Mutating an antibody Fv against a DUF424 family protein

The target was a DUF424 family protein from a Candidatus Woesearchaeota archaeon: MNIKIHKTKFSTTVALCDSNLIGKILKDKNPEIKLSERFYKGEDLSEEKVIAILKGANSTNIVGEKSIRIALKAGVIDKENIRKIKGVPFAISIAL

The starting design was an antibody Fv, numbered here sequentially along each chain: VH: QVQLVQSGAEVKKPGSSVKVSCKASGGSFELSPIIWVRQAPGQGLEWMGRIVPLYDLINYAQKFQGRVTITADKSTTTAYMELSSLRSEDTAVYYCARQGYDTPNFGFDDWGQGTLVTVSS VL: DIQMTQSPSTLSASVGDRVTITCRASQSNYNNLAWYQQKPGKAPKLLIYKVSNLESGVPSRFSGSGSGTEFTLTISSLQPDDFATYYCQQHFGTRVTFGQGTKLEIK

Predicted starting complex, target first:
Amino acid sequence: MNIKIHKTKFSTTVALCDSNLIGKILKDKNPEIKLSERFYKGEDLSEEKVIAILKGANSTNIVGEKSIRIALKAGVIDKENIRKIKGVPFAISIAL
Amino acid sequence: QVQLVQSGAEVKKPGSSVKVSCKASGGSFELSPIIWVRQAPGQGLEWMGRIVPLYDLINYAQKFQGRVTITADKSTTTAYMELSSLRSEDTAVYYCARQGYDTPNFGFDDWGQGTLVTVSS
Amino acid sequence: DIQMTQSPSTLSASVGDRVTITCRASQSNYNNLAWYQQKPGKAPKLLIYKVSNLESGVPSRFSGSGSGTEFTLTISSLQPDDFATYYCQQHFGTRVTFGQGTKLEIK
């Protein structure tokens, strides 16, 4: 799994993506989603470190089967938050 | 076995700052979220902020945004909470607490002994 | 803002009573609610995490239930050691919210 931390002065966004999906384009009707390296390519970390980072995030952007499974385990998303595009599960959560 | 040991009680004047330390022993310091909670005399628990020492991921309660600074020192396994521009209503016992890192839906199972901060003129 | 409201604020009861304390959240979340016991001069003690799981060493007379926005802590047969203040707590992402507390007193 690939995790990237996007910190600003006021918030932290965490992008978590299955490593094999980075660089792919997920095309659906109107929206085309590019899993760009700029946003998703970070570090390949252990599950325990990924969970710790997710728990510290103000918002999350999570793509892929493995990444979604870990985010569910971390308690930062729920099954109701999971969407799919071209069979790939993803979830976005925002904690205000 | 994990222990959280806080710095001693302090008496402060209005307008000054206080920095409370929380020394952790045992467990994995960088993976364990640490929160700061205060309790004014006769009042309930009030969350101030949270840090995950791995990459210094910090979140503050809205009420304290701009006055509180939370930091962590991995080399000494110590977390700090600094509250500035102190007022008499900041008189409270300040607690640090640790959340389980490997079971993220657990509550805060380890608490420091508390640090009394008294703000008086 | 997210609020956690406990009821009652104060509860008087006798040893052997069954007591319930209710916690209501202003928003639904991922059922990650915890319950704490606090005695005067002491730090809070975790009793229950994720709604209904007992923390290690907590007597089985304590139980938790609920989902969505409404949660309960139940003590099936009140013991002298149980007179304390009880707090519910929930996470909303990285934000932590405590209820205002319920003081359980000897009748």
């Amino acid at each position: 799994m690939n995790i990237k931390i996007h910190k600003t002065k006021f918030s932290t966004t965490v992008a978590l993506c299955d490593s094999n999906l980075i660089g792919k384009i997920l095309k659906d009707k109107n929206p085309e989603i590019k899993l760009s390296e700029r946003f998703y390519k970070g570090e390949d970390l252990s599950e325990e470190k990924v969970i710790a980072i997710l728990k510290g995030a103000n918002s999350t952007n999570i793509v892929g089967e493995k990444s979604i499974r870990i985010a569910l385990k971390a308690g930062v998303i729920d099954k109701e938050n999971i969407r799919k595009i071209k069979g790939v599960p993803f979830a976005i959560s925002i904690a205000l | 076995q994990v222990q959280l040991v806080q710095s001693g009680a302090e008496v402060k004047k209005p307008g000054s700052s206080v920095k409370v330390s929380c020394k952790a022993s045992g467990g994995s310091f960088e993976l364990s979220p640490i929160i700061w909670v205060r309790q004014a005399p006769g009042q309930g628990l009030e969350w101030m902020g949270r840090i995950v020492p791995l990459y210094d991921l910090i979140n503050y309660a809205q009420k304290f945004q701009g006055r509180v600074t939370i930091t962590a020192d991995k080399s000494t396994t110590t977390a700090y909470m600094e509250l500035s521009s102190l007022r008499s209503e900041d008189t409270a016992v300040y607690y640090c607490a640790r959340q389980g890192y490997d079971t993220p839906n657990f509550g805060f199972d380890d608490w420091g002994q508390g640090t009394l901060v008294t703000v008086s003129s | 803002d997210i609020q956690m409201t406990q009821s009652p604020s104060t509860l008087s009861a006798s040893v052997g009573d069954r007591v319930t304390i209710t916690c209501r959240a202003s928003q639904s979340n991922y059922n990650n609610l915890a319950w704490y016991q606090q005695k005067p001069g002491k730090a809070p003690k975790l009793l229950i995490y994720k709604v209904s799981n007992l923390e290690s060493g907590v007597p089985s007379r304590f139980s938790g239930s609920g989902s969505g926005t409404e949660f309960t802590l139940t003590i099936s047969s009140l013991q002298p050691d149980d007179f304390a203040t009880y707090y519910c707590q929930q996470h909303f992402g990285t934000r932590v919210t405590f209820g205002q507390g319920t003081k359980l007193e000897i009748k």

Every structure, and every gain, loss or lack of change, was computed rather than measured.

The starting design sat against a target helix. Heavy-chain Leu31 of CDR-H1 lay on target Glu48, Lys49 and Ala52, while Val52, Leu54, Tyr55 and Leu57 of CDR-H2 covered the patch around target Ala52 and Ile53. Heavy-chain Pro33, Arg50 and Gln99 gathered around target Lys55. Light-chain Tyr30 rested on the target loop from Val76 to Asp78, and CDR-L3 reached target Gly56, Ala57 and Leu96. Each variant was compared with the working design, the best one up to that point.

1. Heavy-chain Val52 to Phe and Tyr55 to Thr made the modelled interaction much weaker. Val52 had touched target Ala52, and Tyr55 had lain against target Ile5 and Ile53 while hydrogen bonding to Glu43. No reliable pose emerged, but threonine was probably too short to do both jobs, and phenylalanine may have crowded the helix.

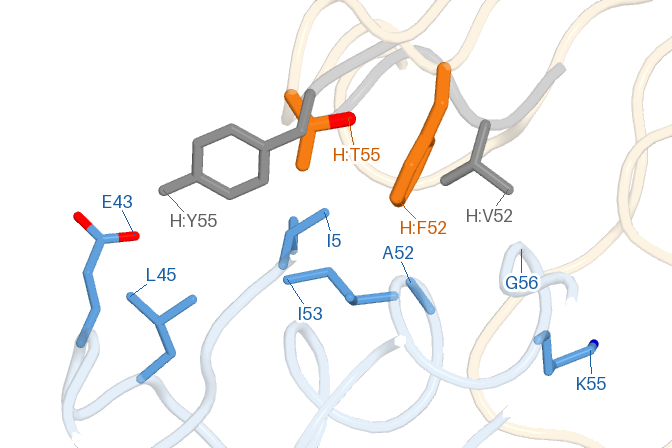
Heavy-chain Val52 to Phe and Tyr55 to Thr, with old side chains gray, new ones orange, and target residues including Ile5, Glu43, Ala52 and Ile53 blue. In every panel, a dashed line is a polar contact in that particular model; only those that persist from model to model count as bonds in the text.

2. With heavy-chain Glu30 to Ser and Leu31 to Gly, the modelled interaction weakened sharply. Glu30 had only grazed target Lys49, whereas Leu31 had covered Glu48, Lys49 and Ala52. Losing that cover seemed the likelier cause, although the mutations came together and the new placement was uncertain.

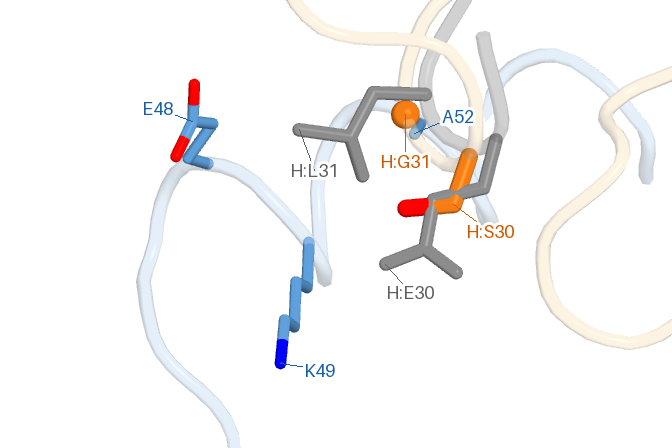
Heavy-chain Glu30 to Ser and Leu31 to Gly beside target Glu48, Lys49 and Ala52.

3. Heavy-chain Arg50 to Glu and light-chain Phe92 to Trp left the modelled interaction about the same. Heavy-chain position 50 lost its hydrogen bond to the backbone of target Lys55, but heavy-chain Gln99 gained one to that lysine, perhaps compensating. The tryptophan stayed at the margin, as the phenylalanine had. Neither mutation was kept.

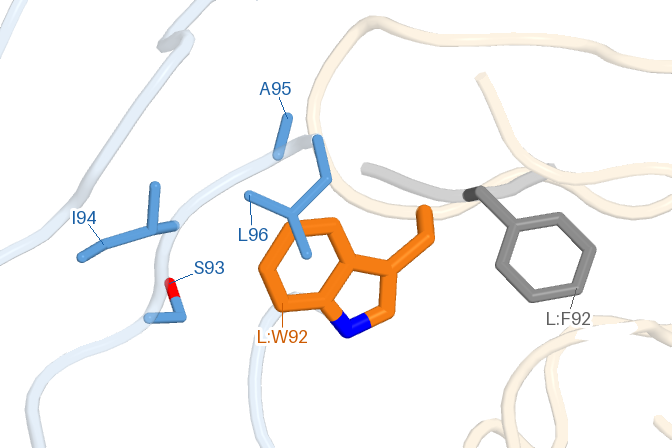
Light-chain Phe92 to Trp near target Ile94, Ala95 and Leu96.

4. Heavy-chain Leu31 to Met, on its own, weakened the modelled interaction. The variant could not be placed with confidence. Both side chains are hydrophobic, so the branched, less flexible leucine probably fitted the surface of target Glu48, Lys49 and Ala52 better.

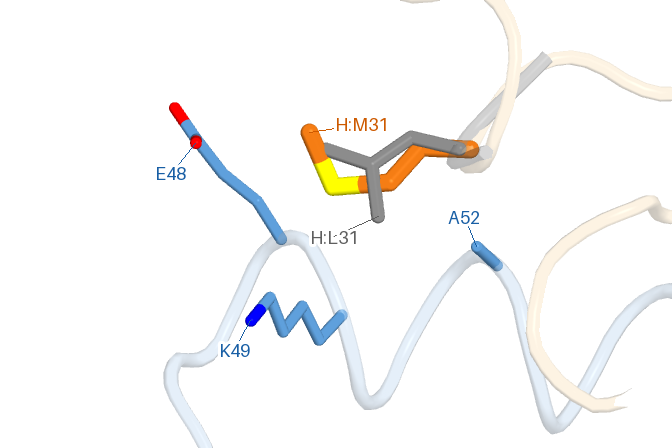
Heavy-chain Leu31 to Met beside target Glu48, Lys49 and Ala52.

5. After heavy-chain Glu30 to Asp and Pro104 to Asn, the modelled interaction was essentially unchanged. Both sites were peripheral: the first lost a faint contact with target Lys49, and the second still just brushed Lys73. Light-chain Asn32 gained a hydrogen bond to the backbone of target Gly75, but the variant was not adopted.

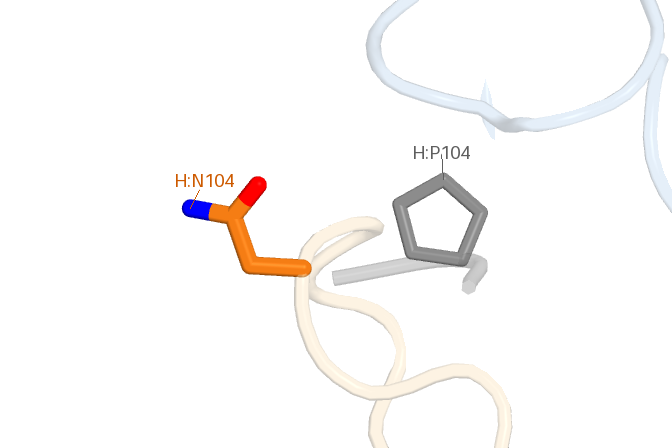
Heavy-chain Pro104 to Asn, with the old binder laid onto the new pose.

6. Pairing heavy-chain Asn105 to Ser with light-chain Tyr30 to Ser gave a weaker modelled interaction. Asn105 had made no lasting contact, while Tyr30 had rested on target Val76, Ile77 and Asp78. Removing the ring may have cost support in this setting, but without a dependable pose or separate mutations the cause remained open.

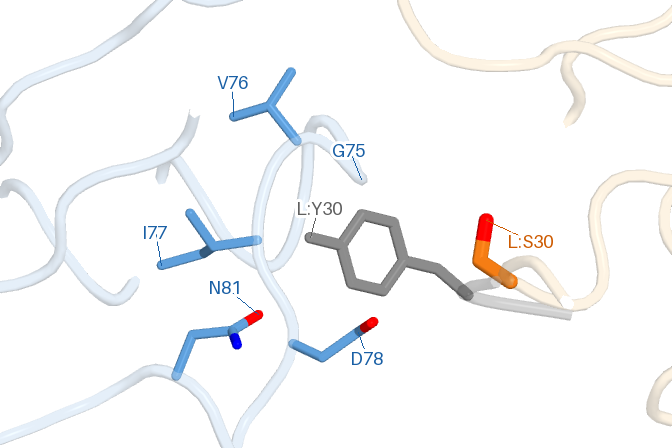
Light-chain Tyr30 to Ser near target Val76, Ile77 and Asp78.

7. Heavy-chain Leu57 to Asp and light-chain Phe92 to Met weakened the modelled interaction greatly. Leu57 had sat against target Ile53 and Gly56, while Phe92 had scarcely reached Ala95. The new pose was unresolved, but a carboxylate would be expected to suit that nonpolar patch poorly, since burying a charge means stripping away its water.

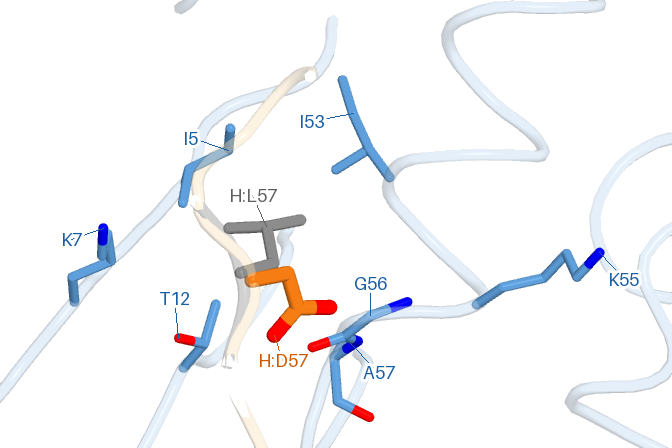
Heavy-chain Leu57 to Asp near target Ile53 and Gly56, with the variant laid onto the earlier design's pose.

8. Heavy-chain Leu57 to Ile and Asn59 to Asp produced a weaker modelled interaction, with no trustworthy pose. Isoleucine branches closer to the backbone and may have fitted target Ile53 less well. Asn59 had hydrogen bonded to target Asn58 and the backbone of Gly56, and aspartate lacks its amide donor. Either change could have been responsible.

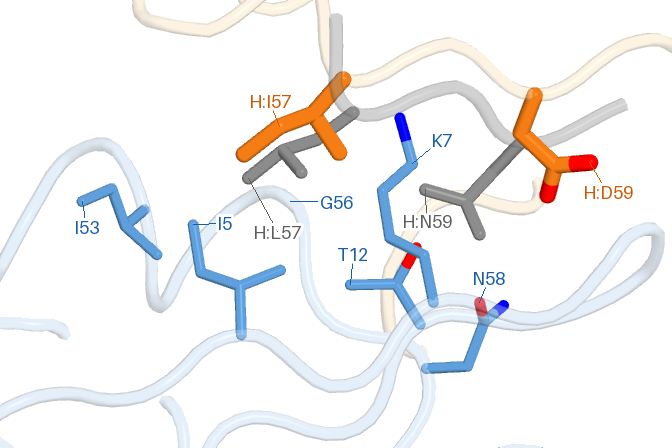
Heavy-chain Leu57 to Ile and Asn59 to Asp near target Ile53, Gly56 and Asn58.

9. Light-chain Gly93 to His and Thr94 to Gly made the modelled interaction stronger. Where Gly93 had hardly met the target, histidine lay against Asn58, Ser93 and Ala95, hydrogen bonding to Ser93 and, through its backbone, to Asn58. Gly94 gave up the threonine's packing on target Gly56 and Ala57, possibly letting the loop settle. Hydrogen bonds also appeared from the heavy-chain Thr103 backbone to target Lys55, and from light-chain Asn32 to target Gly75. Both mutations entered the working design.

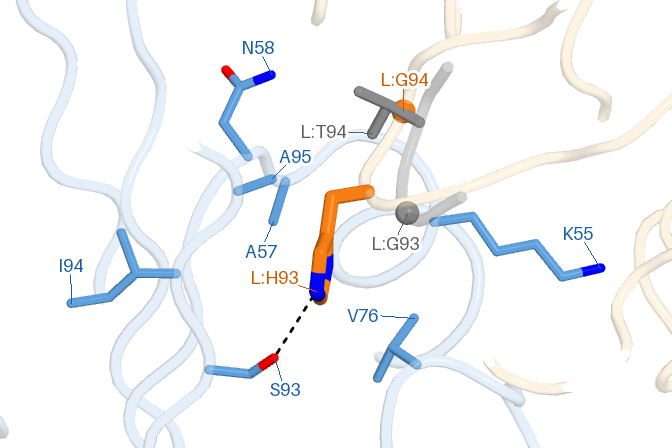
Light-chain Gly93 to His and Thr94 to Gly near target Ala57, Asn58, Ser93 and Ala95.

10. With light-chain Tyr30 to Ser alone, the modelled interaction strengthened, and the mutation was kept. The tyrosine's contacts with target Val76 to Asp78 and Ser93 disappeared, as did the bond from light-chain His93 to target Ser93. At target Lys55, heavy-chain Arg50 lost its packing, while the heavy-chain Asn105 backbone gained a hydrogen bond. These contacts did not fully explain the gain. The contrast with variant 6 suggested that the effect depended on the accompanying mutations.

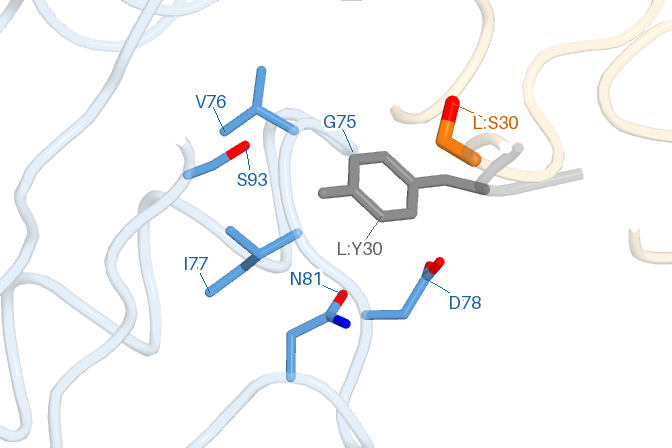
Light-chain Tyr30 to Ser near target Val76, Ile77, Asp78 and Ser93.

11. Heavy-chain Leu54 to Val and Leu57 to Phe left the modelled interaction far weaker. Both leucines had touched target Ile53, with Leu54 also reaching Lys49 and Leu57 reaching Lys7 and Gly56. No convincing pose was found. Shortening one side chain while enlarging the other plausibly spoiled a close fit.

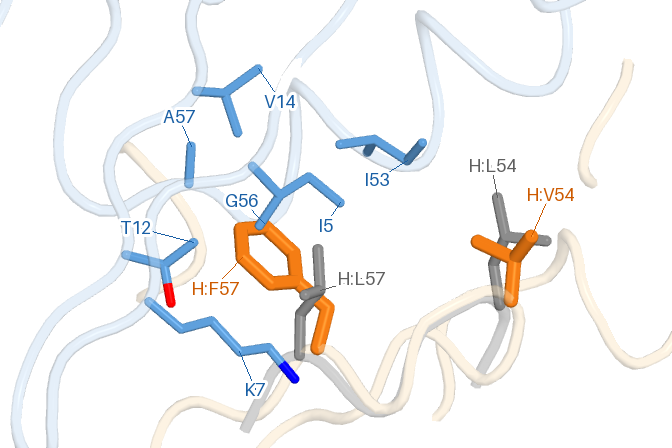
Heavy-chain Leu54 to Val and Leu57 to Phe near target Lys7, Ile53 and Gly56.

12. Heavy-chain Pro33 to Ile and Asn105 to Ser strengthened the modelled interaction. Pro33 had by then no stable contact, whereas isoleucine reached target Lys55, whose long hydrocarbon stem suits a nonpolar neighbour. Ser105 preserved the backbone bond to that lysine, and heavy-chain Gln99 added a hydrogen bond to it. Heavy-chain Asn59 and Gln65 picked up target Phe10, while some contacts with Gly75 and Asn58 were lost. Both mutations were carried forward, their separate contributions unknown.

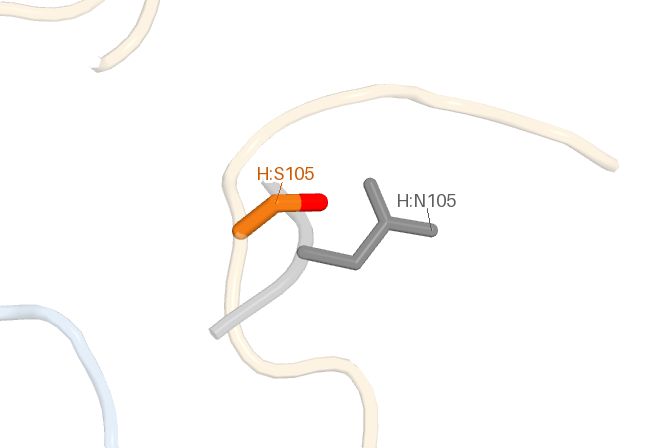
Close-up of heavy-chain Asn105 to Ser.

13. On changing heavy-chain Asn59 to Pro, the modelled interaction became much weaker. The asparagine had hydrogen bonded to target Asn58 and the backbone of Phe10. Proline cannot donate such bonds and may also have distorted the binder's backbone, though the pose was too uncertain to tell.

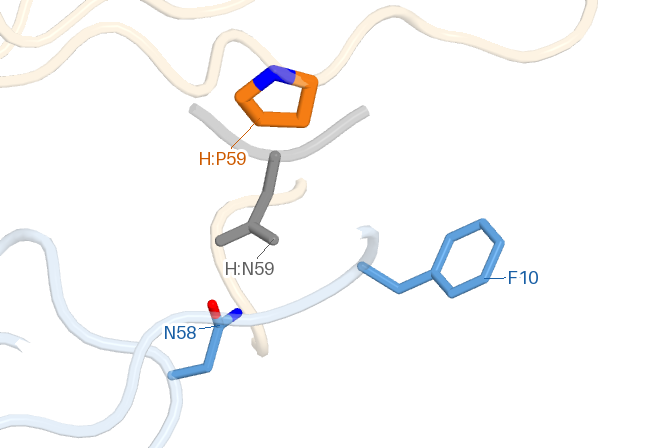
Heavy-chain Asn59 to Pro beside target Phe10 and Asn58.

14. Heavy-chain Val52 to Met and Ser105 to Ala weakened the modelled interaction markedly. Alanine retained the backbone bond to target Lys55, and methionine reached Ile53 as well as Ala52. However, heavy-chain Leu57 traded target Ile53 for Thr12, and heavy-chain Leu31 and Gln65 lost target Glu48 and Phe10, respectively. As in variant 1, extra bulk at position 52 may have disturbed its neighbours, though neither variant isolated it.

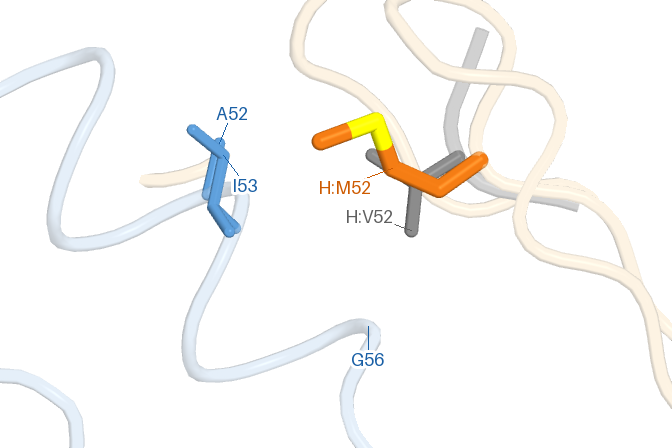
Heavy-chain Val52 to Met beside target Ala52, Ile53 and Gly56.

15. Heavy-chain Ser28 to Asn and light-chain Val96 to Thr made no appreciable difference to the modelled interaction. Neither position engaged the target consistently, before or after. Light-chain Asn32 regained its bond to target Gly75, but the working design stayed as it was.

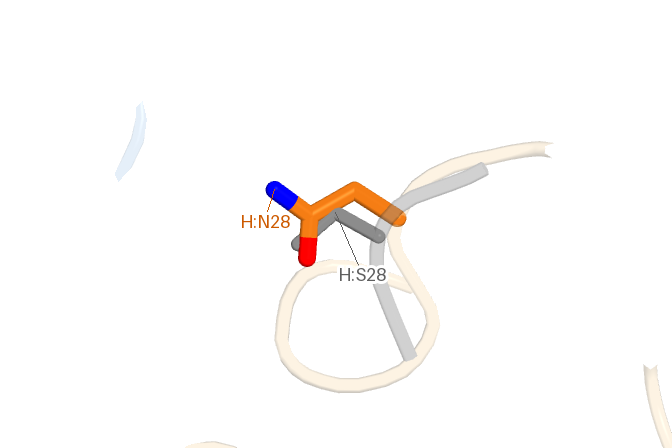
Close-up of heavy-chain Ser28 to Asn.

16. Light-chain Gly94 to His resulted in a far weaker modelled interaction. Glycine had only skimmed target Ala57 and Asn58. Histidine pressed against Asn58, but heavy-chain Arg50 lost its hold on target Gly56, and heavy-chain Asn59 its bond to Phe10. The ring probably took up room that those contacts needed.

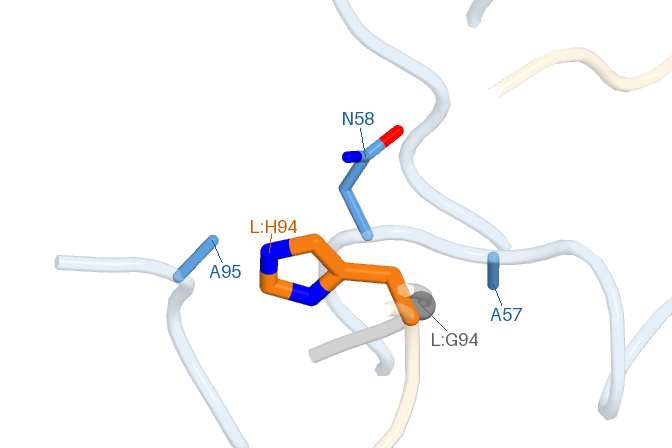
Light-chain Gly94 to His near target Ala57, Asn58 and Ala95.

The best design was variant 12, with a modelled interaction far stronger than at the start and a confidently predicted interface. It carried heavy-chain Pro33 to Ile and Asn105 to Ser, and light-chain Tyr30 to Ser, Gly93 to His and Thr94 to Gly.

Final design: VH: QVQLVQSGAEVKKPGSSVKVSCKASGGSFELSIIIWVRQAPGQGLEWMGRIVPLYDLINYAQKFQGRVTITADKSTTTAYMELSSLRSEDTAVYYCARQGYDTPSFGFDDWGQGTLVTVSS VL: DIQMTQSPSTLSASVGDRVTITCRASQSNSNNLAWYQQKPGKAPKLLIYKVSNLESGVPSRFSGSGSGTEFTLTISSLQPDDFATYYCQQHFHGRVTFGQGTKLEIK

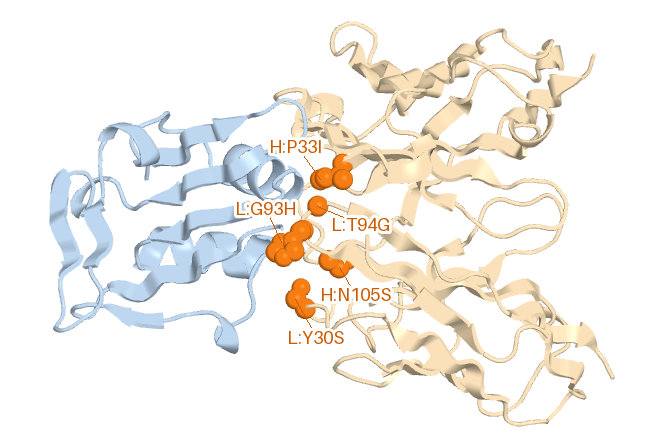
The whole final complex, with the target pale blue, the binder pale orange and side chains that differ from the start as orange spheres.

The predictions favored a closely fitted hydrophobic cover for the target helix around Ala52 and Ile53: heavy-chain Leu31, Val52, Leu54 and Leu57, with Tyr55 adding a hydrogen bond to target Glu43 and Tyr101 one to Glu48. They also favored enclosing target Lys55, with nonpolar heavy-chain Ile33 and Phe106 against it and hydrogen bonds from Gln99 and the backbones of Gly100, Thr103 and Ser105. Around target Asn58, they preferred an amide at heavy-chain 59 and histidine followed by glycine at light-chain 93 and 94. With that pair present, serine was preferred to tyrosine at light-chain 30.

The changes to avoid, several of them seen only in pairs, were reshaping the contacting leucines, shortening heavy-chain Tyr55, putting a negative charge at heavy-chain 57, replacing heavy-chain Asn59, and adding bulk at heavy-chain 52 or light-chain 94. At those last two sites, a larger side chain made a new contact of its own while contacts elsewhere were lost and predicted binding fell.